User: The target is the Retrotransposon Copia-like N-terminal domain-containing protein from Boletales.

Target sequence: MSPAAPTMDTMLPSTGSALFNIPQLAEDGTNWITYKERILTMIGARGLMRYVDGRAMKPVPYAVDPTKNKTMKPDGTPALETEIEELDKKLNEFLMKDSLVKQHVFSTITDRLLLRVQKLDSASKIWEEIHAIHEGKGDLVQIDLCHRLHET

Starting minibinder sequence: DRDQLRAHGRRLIDLMAESLEEPNLELTPQEYRDLLAFADEQVEIADDPEDFYQKIADRFTELMKRKRAAQ

Structure prediction before any mutation:
């Protein structure tokens, strides 16, 4: 790597890679506060926060009515072709963005934690589990630090 | 349907490669071809698009962890 002459290929998007300096999440919780802040800042900067906080909802597929050979909306009315196409676009966008967030999270956690969370069915549920596992550890580290400061 | 899924798989691989956080994790040409070959195999056997995308993301993550460990 040379700072004077980076390549222009896929390396040009590197403008984001060193920006956030995200550590690997330690299983003992010692870097939880730093890890949480940095990974959420990166996800937010890329416009993906709604896939972490659960605001992005997986679109519900329309059902096919076999007797009419028509695609039906949840309210029981037939879906227009344009509505079917719009739903397909939304579903694809959700699945791709959700997978992208999953990949970011999976790349920054230990293999042991990955095996624990990898079967959860969305990035937001994976994050919720990681948050639940580690939030108590971060609190304990913070309490211990405050205790040590008061002792001396 | 399968052709569309194949195109989406390539798109996802490109998006993940674009989003890499560390320069030393950049895909080599061989690694990229291997991911595309994996995606082509999964197009034929995946249960649904969600399963397909998940398998691609998992393979990409496995590759990234291997590359990081080799540092």
């Amino acid at each position: 790597m040379s700072p004077a002459a980076p390549t222009m290929d896929t390396m040009l998007p590197s403008t984001g890679s060193a920006l956030f300096n995200i550590p690997q999440l330690a299983e003992d919780g010692t870097n939880w506060i730093t890890y949480k802040e940095r990974i959420l800042t990166m996800i937010g900067a890329r416009g993906l926060m709604r896939y972490v906080d659960g605001r992005a909802m997986k679109p519900v597929p329309y059902a096919v009515d076999p007797t009419k050979n028509k695609t039906m909306k949840p309210d029981g009315t037939p879906a227009l072709e344009t509505e079917i196409e719009e739903l397909d676009k939304k579903l694809n966008e959700f699945l791709m963005k959700d997978s992208l967030v999953k990949q970011h999270v999976f790349s920054t956690i230990t293999d042991r934690l990955l095996l624990r969370v990898q079967k959860l069915d969305s990035a937001s549920k994976i994050w919720e589990e990681i948050h639940a596992i580690h939030e108590g550890k971060g609190d304990l580290v913070q309490i211990d630090l405050c205790h040590r400061l008061h002792e001396t | 349907d399968r052709d569309q899924l194949r195109a989406h798989g390539r798109r996802l691989i490109d998006l993940m490669a674009e989003s890499l956080e560390e320069p030393n994790l950049e895909l080599t040409p061989q690694e990229y071809r291997d991911l595309l070959a994996f995606a082509d195999e999964q197009v034929e056997i995946a249960d649904d698009p969600e399963d397909f995308y998940q398998k691609i993301a998992d393979r990409f993550t496995e590759l990234m962890k291997r590359k990081r460990a080799a540092q």

Model: All structures and binding effects discussed here are computed, not measured.

User: If the binder carries Glu18 to Arg, does its binding to the target get stronger?

Model: No, it is predicted to weaken. Glu18 has no steady contact with the target, and the Arg design has no reliable binding pose, so contacts don't explain the loss. Reversing the charge may be unfavorable near the target's Arg46. The starting design remains the current lead.

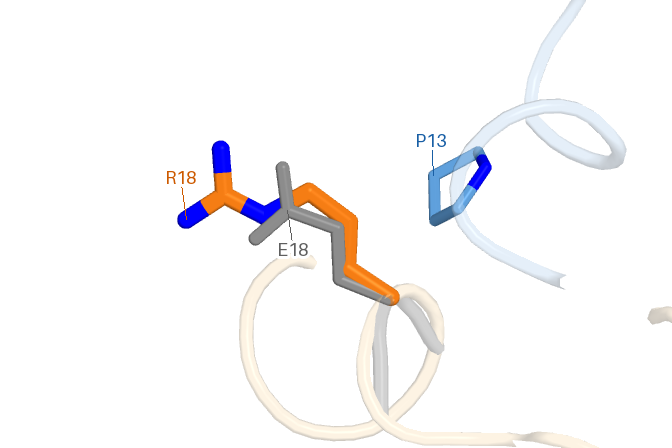
Glu18 to Arg is overlaid near target Pro13, with the old side chain gray, the new one orange and target residues blue. Throughout, dashed lines are the polar contacts of just the one model drawn; the text counts only contacts that most of the models share.

User: What is the verdict on Gln54 to Ile: tighter, looser or the same?

Model: Much looser, by prediction. Gln54, in the binder's third helix, hydrogen bonds to target Lys102. With Ile, the binder cannot be placed with confidence. A hydrocarbon side chain cannot accept a hydrogen bond from lysine, which may account for the loss.

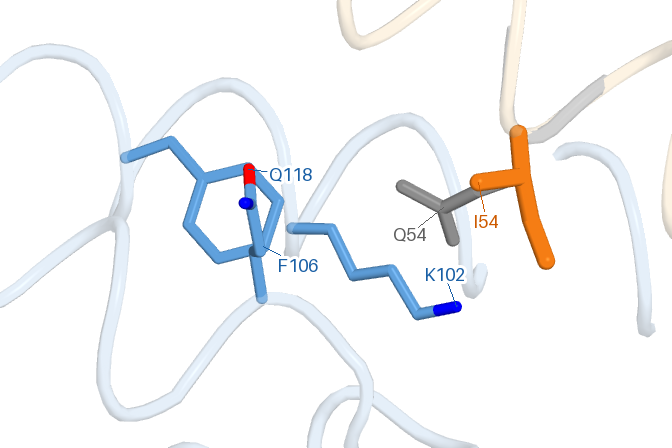
Gln54 to Ile is overlaid beside target Lys102, Phe106 and Gln118.

User: Would you label Lys65 to Phe a gain, a loss or neutral for binding?

Model: A predicted loss. From the third helix, Lys65 forms a salt bridge with target Asp111 and hydrogen bonds to the target backbone at Phe106 and Ile109. Phe instead rests against target Thr110, Asp111 and Leu114. That packing apparently cannot replace a charged group that satisfies both an acid and backbone oxygens.

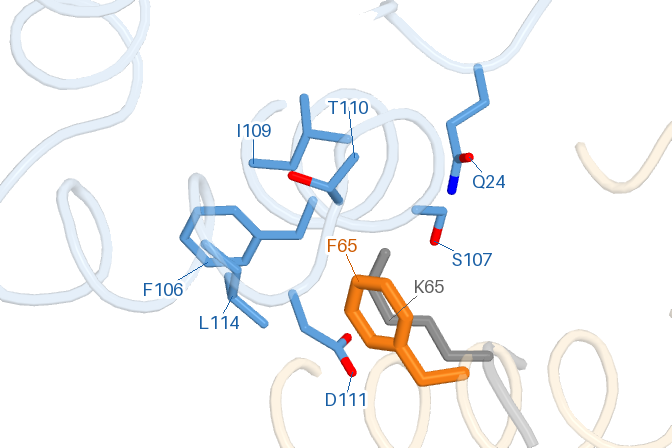
Lys65 to Phe is shown with target Phe106, Ile109, Thr110, Asp111 and Leu114.

User: Is Tyr53 to Ala an upgrade over the current lead?

Model: No, it's a large predicted downgrade. Tyr53, also in the third helix, hydrogen bonds to target Asn92 while lying against target Leu95 and Met96. Ala is probably too small to cover that patch and has no hydroxyl to offer. No dependable pose emerges for this design.

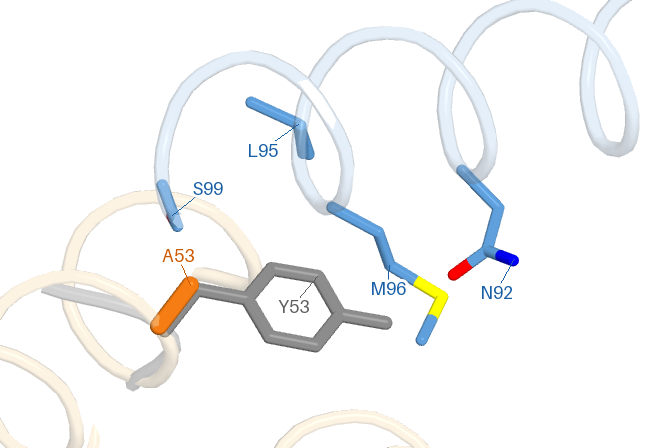
Tyr53 to Ala is overlaid against target Asn92, Leu95, Met96 and Ser99.

User: Would Thr61 to Tyr strengthen binding?

Model: No, the computed binding weakens. Thr61 in the third helix touches target Phe106, whereas Tyr meets target Asn92 and Met96 in a different binding pose. The ring may be too large for the original spot, favoring another arrangement.

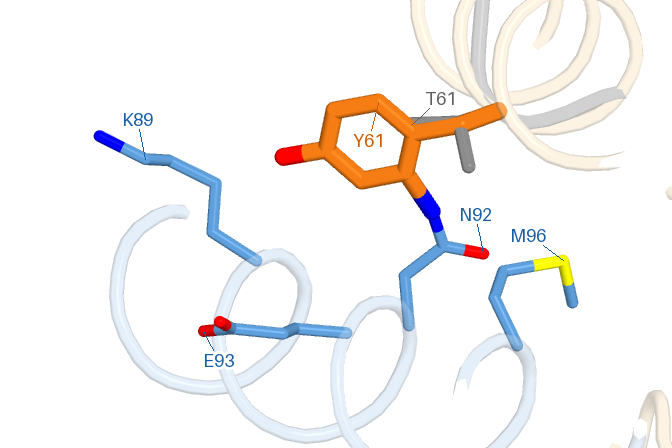
Thr61 to Tyr is superimposed near target Lys89, Asn92, Glu93 and Met96.

User: Tighter, looser or the same with Met16 to Phe?

Model: Looser, as modelled. Met16 in the binder's first helix nestles against target Leu100 and Gln103. Phe keeps both neighbors and also reaches target Ser99, so touching more of the target need not help. Flexible methionine may follow this surface better than a rigid ring.

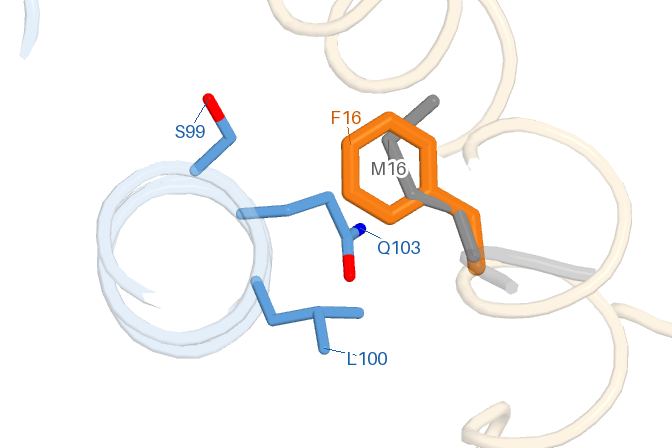
Met16 to Phe appears with target Ser99, Leu100 and Gln103.

User: Is Glu26 to Gly a gain, a loss or neutral?

Model: Neutral, in the prediction. Glu26 sits in a binder loop and only grazes target Thr10 and Met11, while Gly makes no lasting contact. The side chain seems to contribute little, and the current lead keeps its Glu.

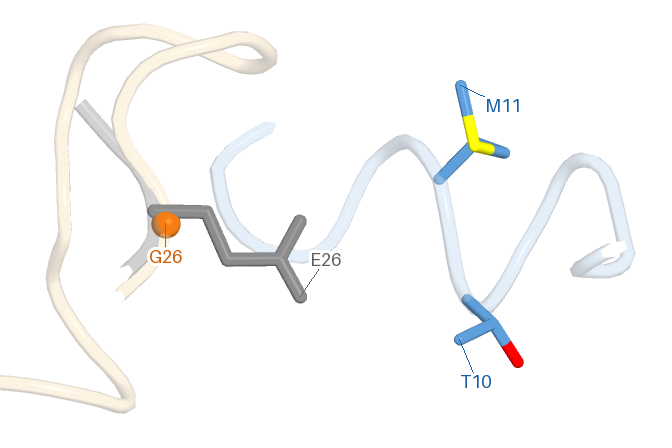
Glu26 to Gly is shown near target Thr10 and Met11.

User: Does Phe60 to Asp improve on the current lead?

Model: No, it's a steep downgrade in predicted binding. The Phe60 ring in the third helix lies against target Gln103, and the Asp design finds no convincing pose. Asp likely gives up that broad packing surface while putting a charge where it is costly to shield from water.

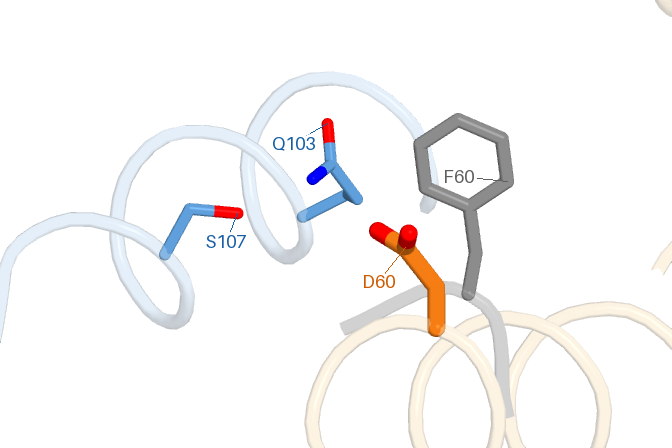
Phe60 to Asp is overlaid beside target Gln103 and Ser107.

User: If the binder carries Tyr53 to Ser, does it bind more strongly?

Model: No, it is expected to bind far more weakly. As with Ala, there is no reliable pose. Ser retains a hydroxyl, but probably cannot both reach target Asn92 and cover target Leu95 and Met96 as Tyr does. Together, the two substitutions suggest that the ring's size and reach matter.

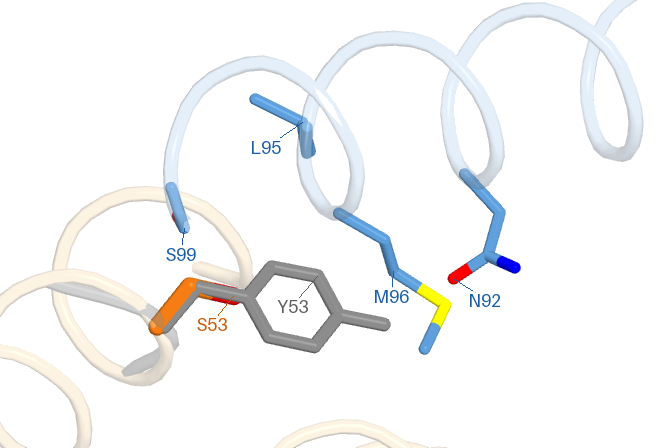
Tyr53 to Ser is overlaid against target Asn92, Leu95, Met96 and Ser99.

User: What is your verdict on Glu50 to Ile?

Model: Far looser, by prediction. Glu50 in the third helix forms a salt bridge with target Lys58 and leans on target Leu95. With Ile, the binder's placement becomes uncertain. Ile could in principle pack against leucine, so the missing charge pair is the likelier cause.

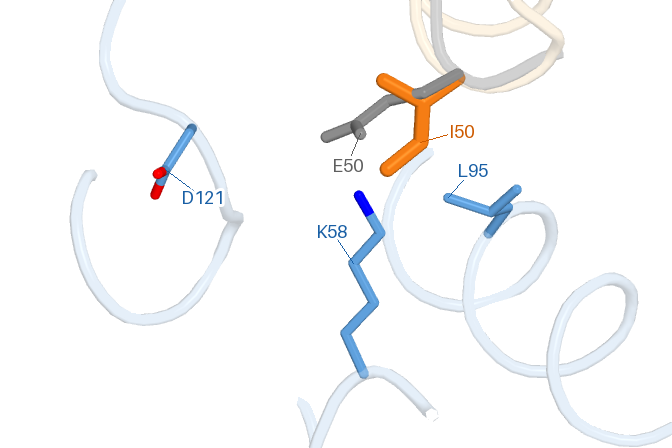
Glu50 to Ile is overlaid near target Lys58, Leu95 and Asp121.

User: How would you label Glu21 to Leu: gain, loss or neutral?

Model: A large predicted gain. Glu21, in the loop after the binder's first helix, has a salt bridge with target Arg46, touches target Ser17 and Phe20, and makes a backbone hydrogen bond to that serine. With Leu the pose shifts: its side chain settles against target Met42 and Thr108, and its backbone hydrogen bonds to the backbone of target Ile22.

Nonpolar packing and backbone pairing appear to outweigh losing both the salt bridge and the backbone hydrogen bond from binder Ser19 to target Arg46. This design becomes the current lead.

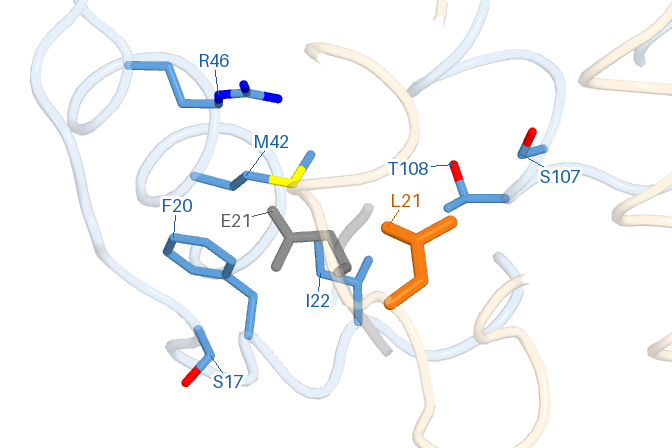
Glu21 to Leu is shown with target Ser17, Phe20, Ile22, Met42, Arg46 and Thr108.

User: Is Arg68 to Leu an upgrade over that design?

Model: No, it's a major downgrade in modelled binding. Arg68, late in the third helix, hydrogen bonds to the backbone of target Ser107. The Leu side chain cannot do so, and touches target Ala18 in a shifted pose.

Binder Met16, Leu21 and Gln54 lose their contacts with target Leu100, Thr108 and Lys102, respectively. New contacts, including a salt bridge from binder Arg11 to target Glu93, do not compensate. Arg68 may help hold the whole binder in position.

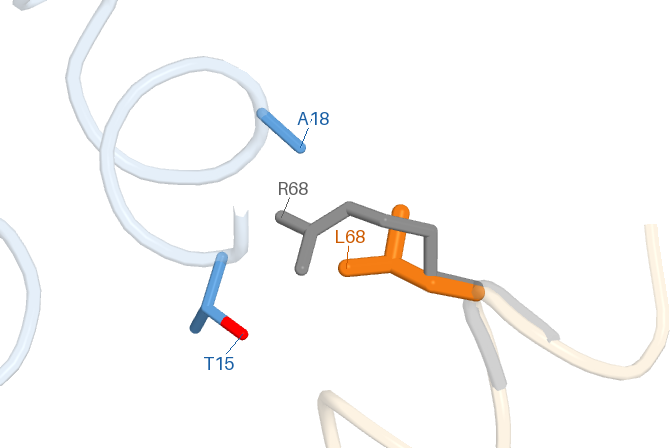
Arg68 to Leu is superimposed near target Thr15 and Ala18.

User: Would binding get stronger with His8 to Phe?

Model: Yes, it is predicted to get stronger. In the current lead, His8 on the first helix rests against target Asn92 and Met96. Phe keeps those contacts and adds target Glu93, and its less polar ring plausibly suits the methionine better.

Binder Gln4 also gains packing against target Lys89 and a hydrogen bond to target Asn92, though binder Asp1 comes near the similarly charged target Glu85. The current lead now carries both Phe8 and Leu21.

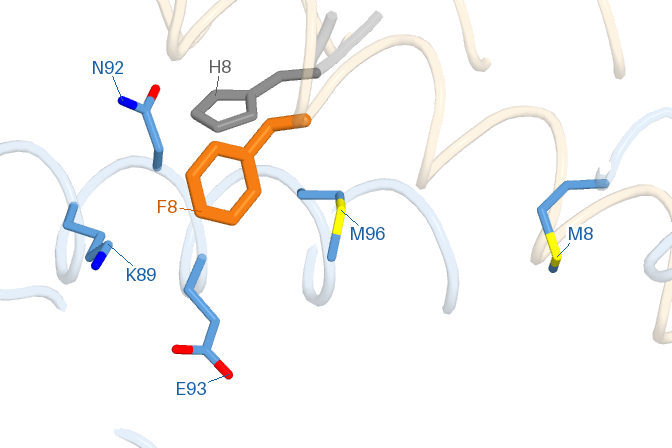
His8 to Phe appears with target Lys89, Asn92, Glu93 and Met96.

User: Is binding tighter, looser or the same with Ala57 to Val?

Model: Much looser, as computed. Ala57 in the third helix sits against target Ser99. Val also reaches target Phe106, but the pose shifts. Binder Gln4 loses its hydrogen bond to target Asn92, and binder Glu18 loses its backbone pairing with target Ala18. The branched side chain probably acts as a wedge at a close-fitting spot.

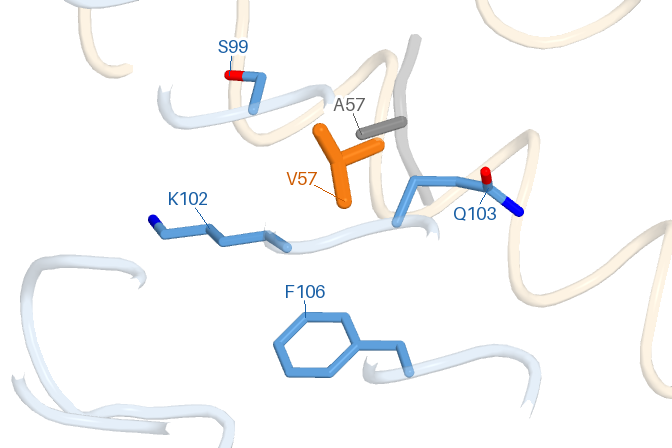
Ala57 to Val is shown with target Ser99, Lys102, Gln103 and Phe106.

User: Gain, loss or neutral for Glu22 to Leu?

Model: A large predicted loss. Glu22 in the binder loop only brushes target Leu19 and Ile22, yet the Leu design has no trustworthy pose. Such faint contacts don't explain the result. The substitution that helps at binder position 21 does not transfer to its neighbor.

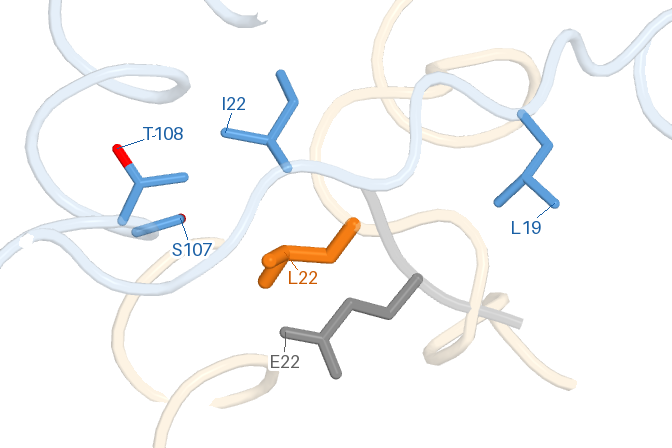
Glu22 to Leu is overlaid beside target Leu19, Ile22, Ser107 and Thr108.

User: Is Ser19 to His an upgrade over the current lead?

Model: No, it's predicted to be a severe downgrade. In the current lead, Ser19 in the binder loop hydrogen bonds to target Arg46. The His design adopts another pose, where the new side chain merely skims target Leu95 and Lys102. The bulkier ring may not fit where serine makes its bond.

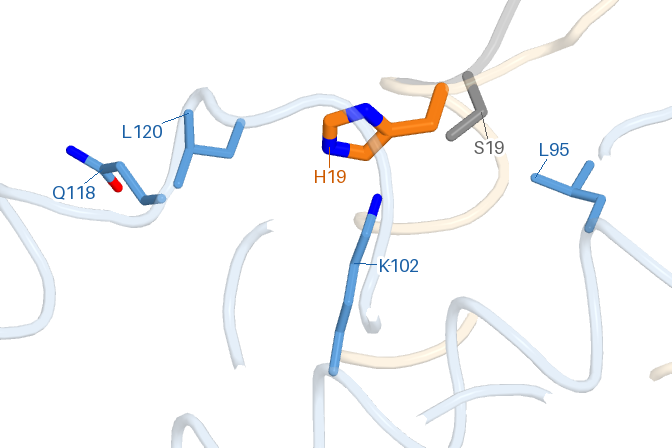
Ser19 to His is superimposed near target Leu95, Lys102, Gln118 and Leu120.

User: If the binder carries Leu27 to Val, does binding strengthen?

Model: No, predicted binding weakens sharply. Neither residue at this loop position makes steady contact with the target, but the Val design binds in a different pose. Direct contacts offer no explanation. Leu27 might support the binder's own fold or the shape of its loop.

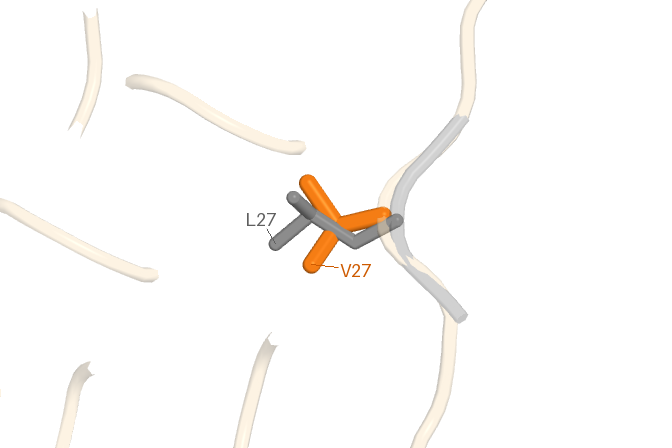
Leu27 to Val is superimposed, with no target residue close enough to draw.

User: What is the verdict on Arg11 to Ile?

Model: Looser, according to the prediction. Arg11 in the first helix lies against target Met96, close to the positive charge of target Lys97. Ile removes that possible repulsion and touches target Met11 as well as Met96.

However, binder Glu18 and Leu20 lose their backbone hydrogen bonds with target Ala18, which Leu20 now packs against instead, and binder Met64 leaves target Ser107. Those losses elsewhere may outweigh any local benefit.

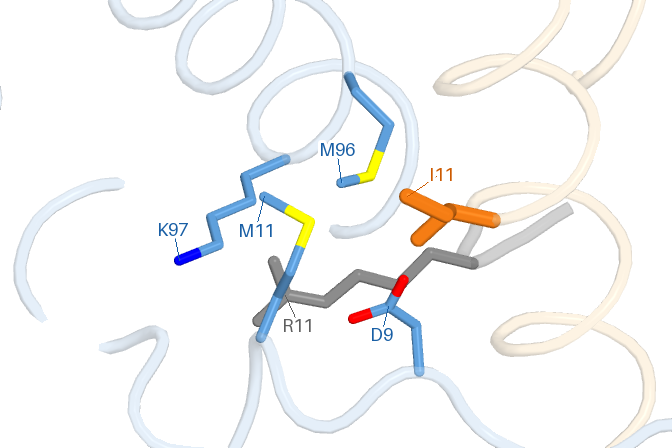
Arg11 to Ile appears with target Asp9, Met11, Met96 and Lys97.

User: Would you call Glu18 to Lys a gain, a loss or neutral?

Model: A large loss in computed binding. In the current lead, Glu18 at the end of the first helix forms a salt bridge with target Arg46 and pairs with the backbone of target Ala18. Lys has no steady contact, and the pose is different. Repulsion from target Arg46 would fit both this result and the earlier Arg substitution, although the starting design lacks this salt bridge.

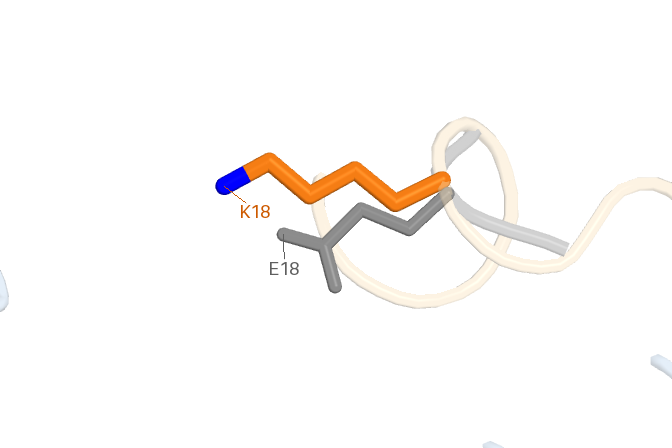
Glu18 to Lys is superimposed, with no target residue near enough to draw.

User: Which design is best overall?

Model: The design combining Glu21 to Leu and His8 to Phe. It is predicted to bind far better than the start, and its interface is modelled with confidence.

Final sequence: DRDQLRAFGRRLIDLMAESLLEPNLELTPQEYRDLLAFADEQVEIADDPEDFYQKIADRFTELMKRKRAAQ

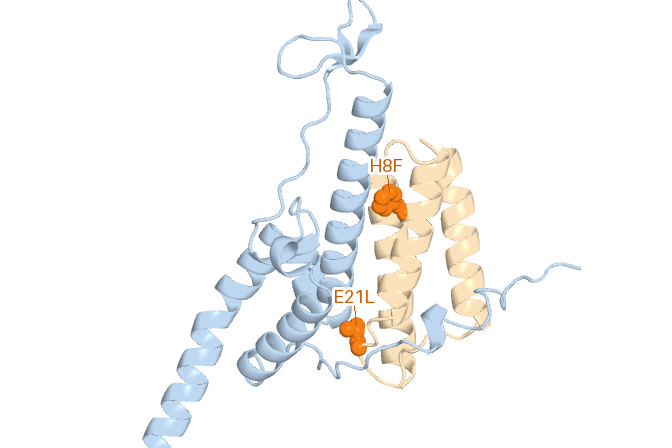
The whole complex shows the target in pale blue and the binder in pale orange, with binder Phe8 and Leu21 as orange spheres.

User: What does this target want from a binder?

Model: The predictions favor nonpolar side chains on the binder's first helix, where Phe8, Leu12, Leu15 and Met16 cover the target's Met96 and Leu100 patch. In the following loop they favor Leu21 against target Met42 and Thr108. The backbones of binder Glu18, Leu20 and Leu21 pair with the target loop from Ala18 to Ile22, while the binder's acidic Glu18 and small, polar Ser19 engage target Arg46.

On the third helix, they favor aromatic Tyr53 and Phe60, a small Ala57 and a compact Thr61. Polar partners matter too: binder Glu50 for target Lys58, binder Lys65 for target Asp111 and the nearby backbone, and binder Arg68 for the backbone of target Ser107. Binder Gln54 is preferred over Ile, though its hydrogen bond is not among the final contacts.

The predictions argue against making those polar residues hydrophobic, shrinking the aromatics, adding bulk at binder positions 16, 19, 57 or 61, or placing a positive charge at 18. They also favor keeping binder Arg11 despite its like-charged neighbor, and binder Glu22 and Leu27 despite their having little or no contact with the target.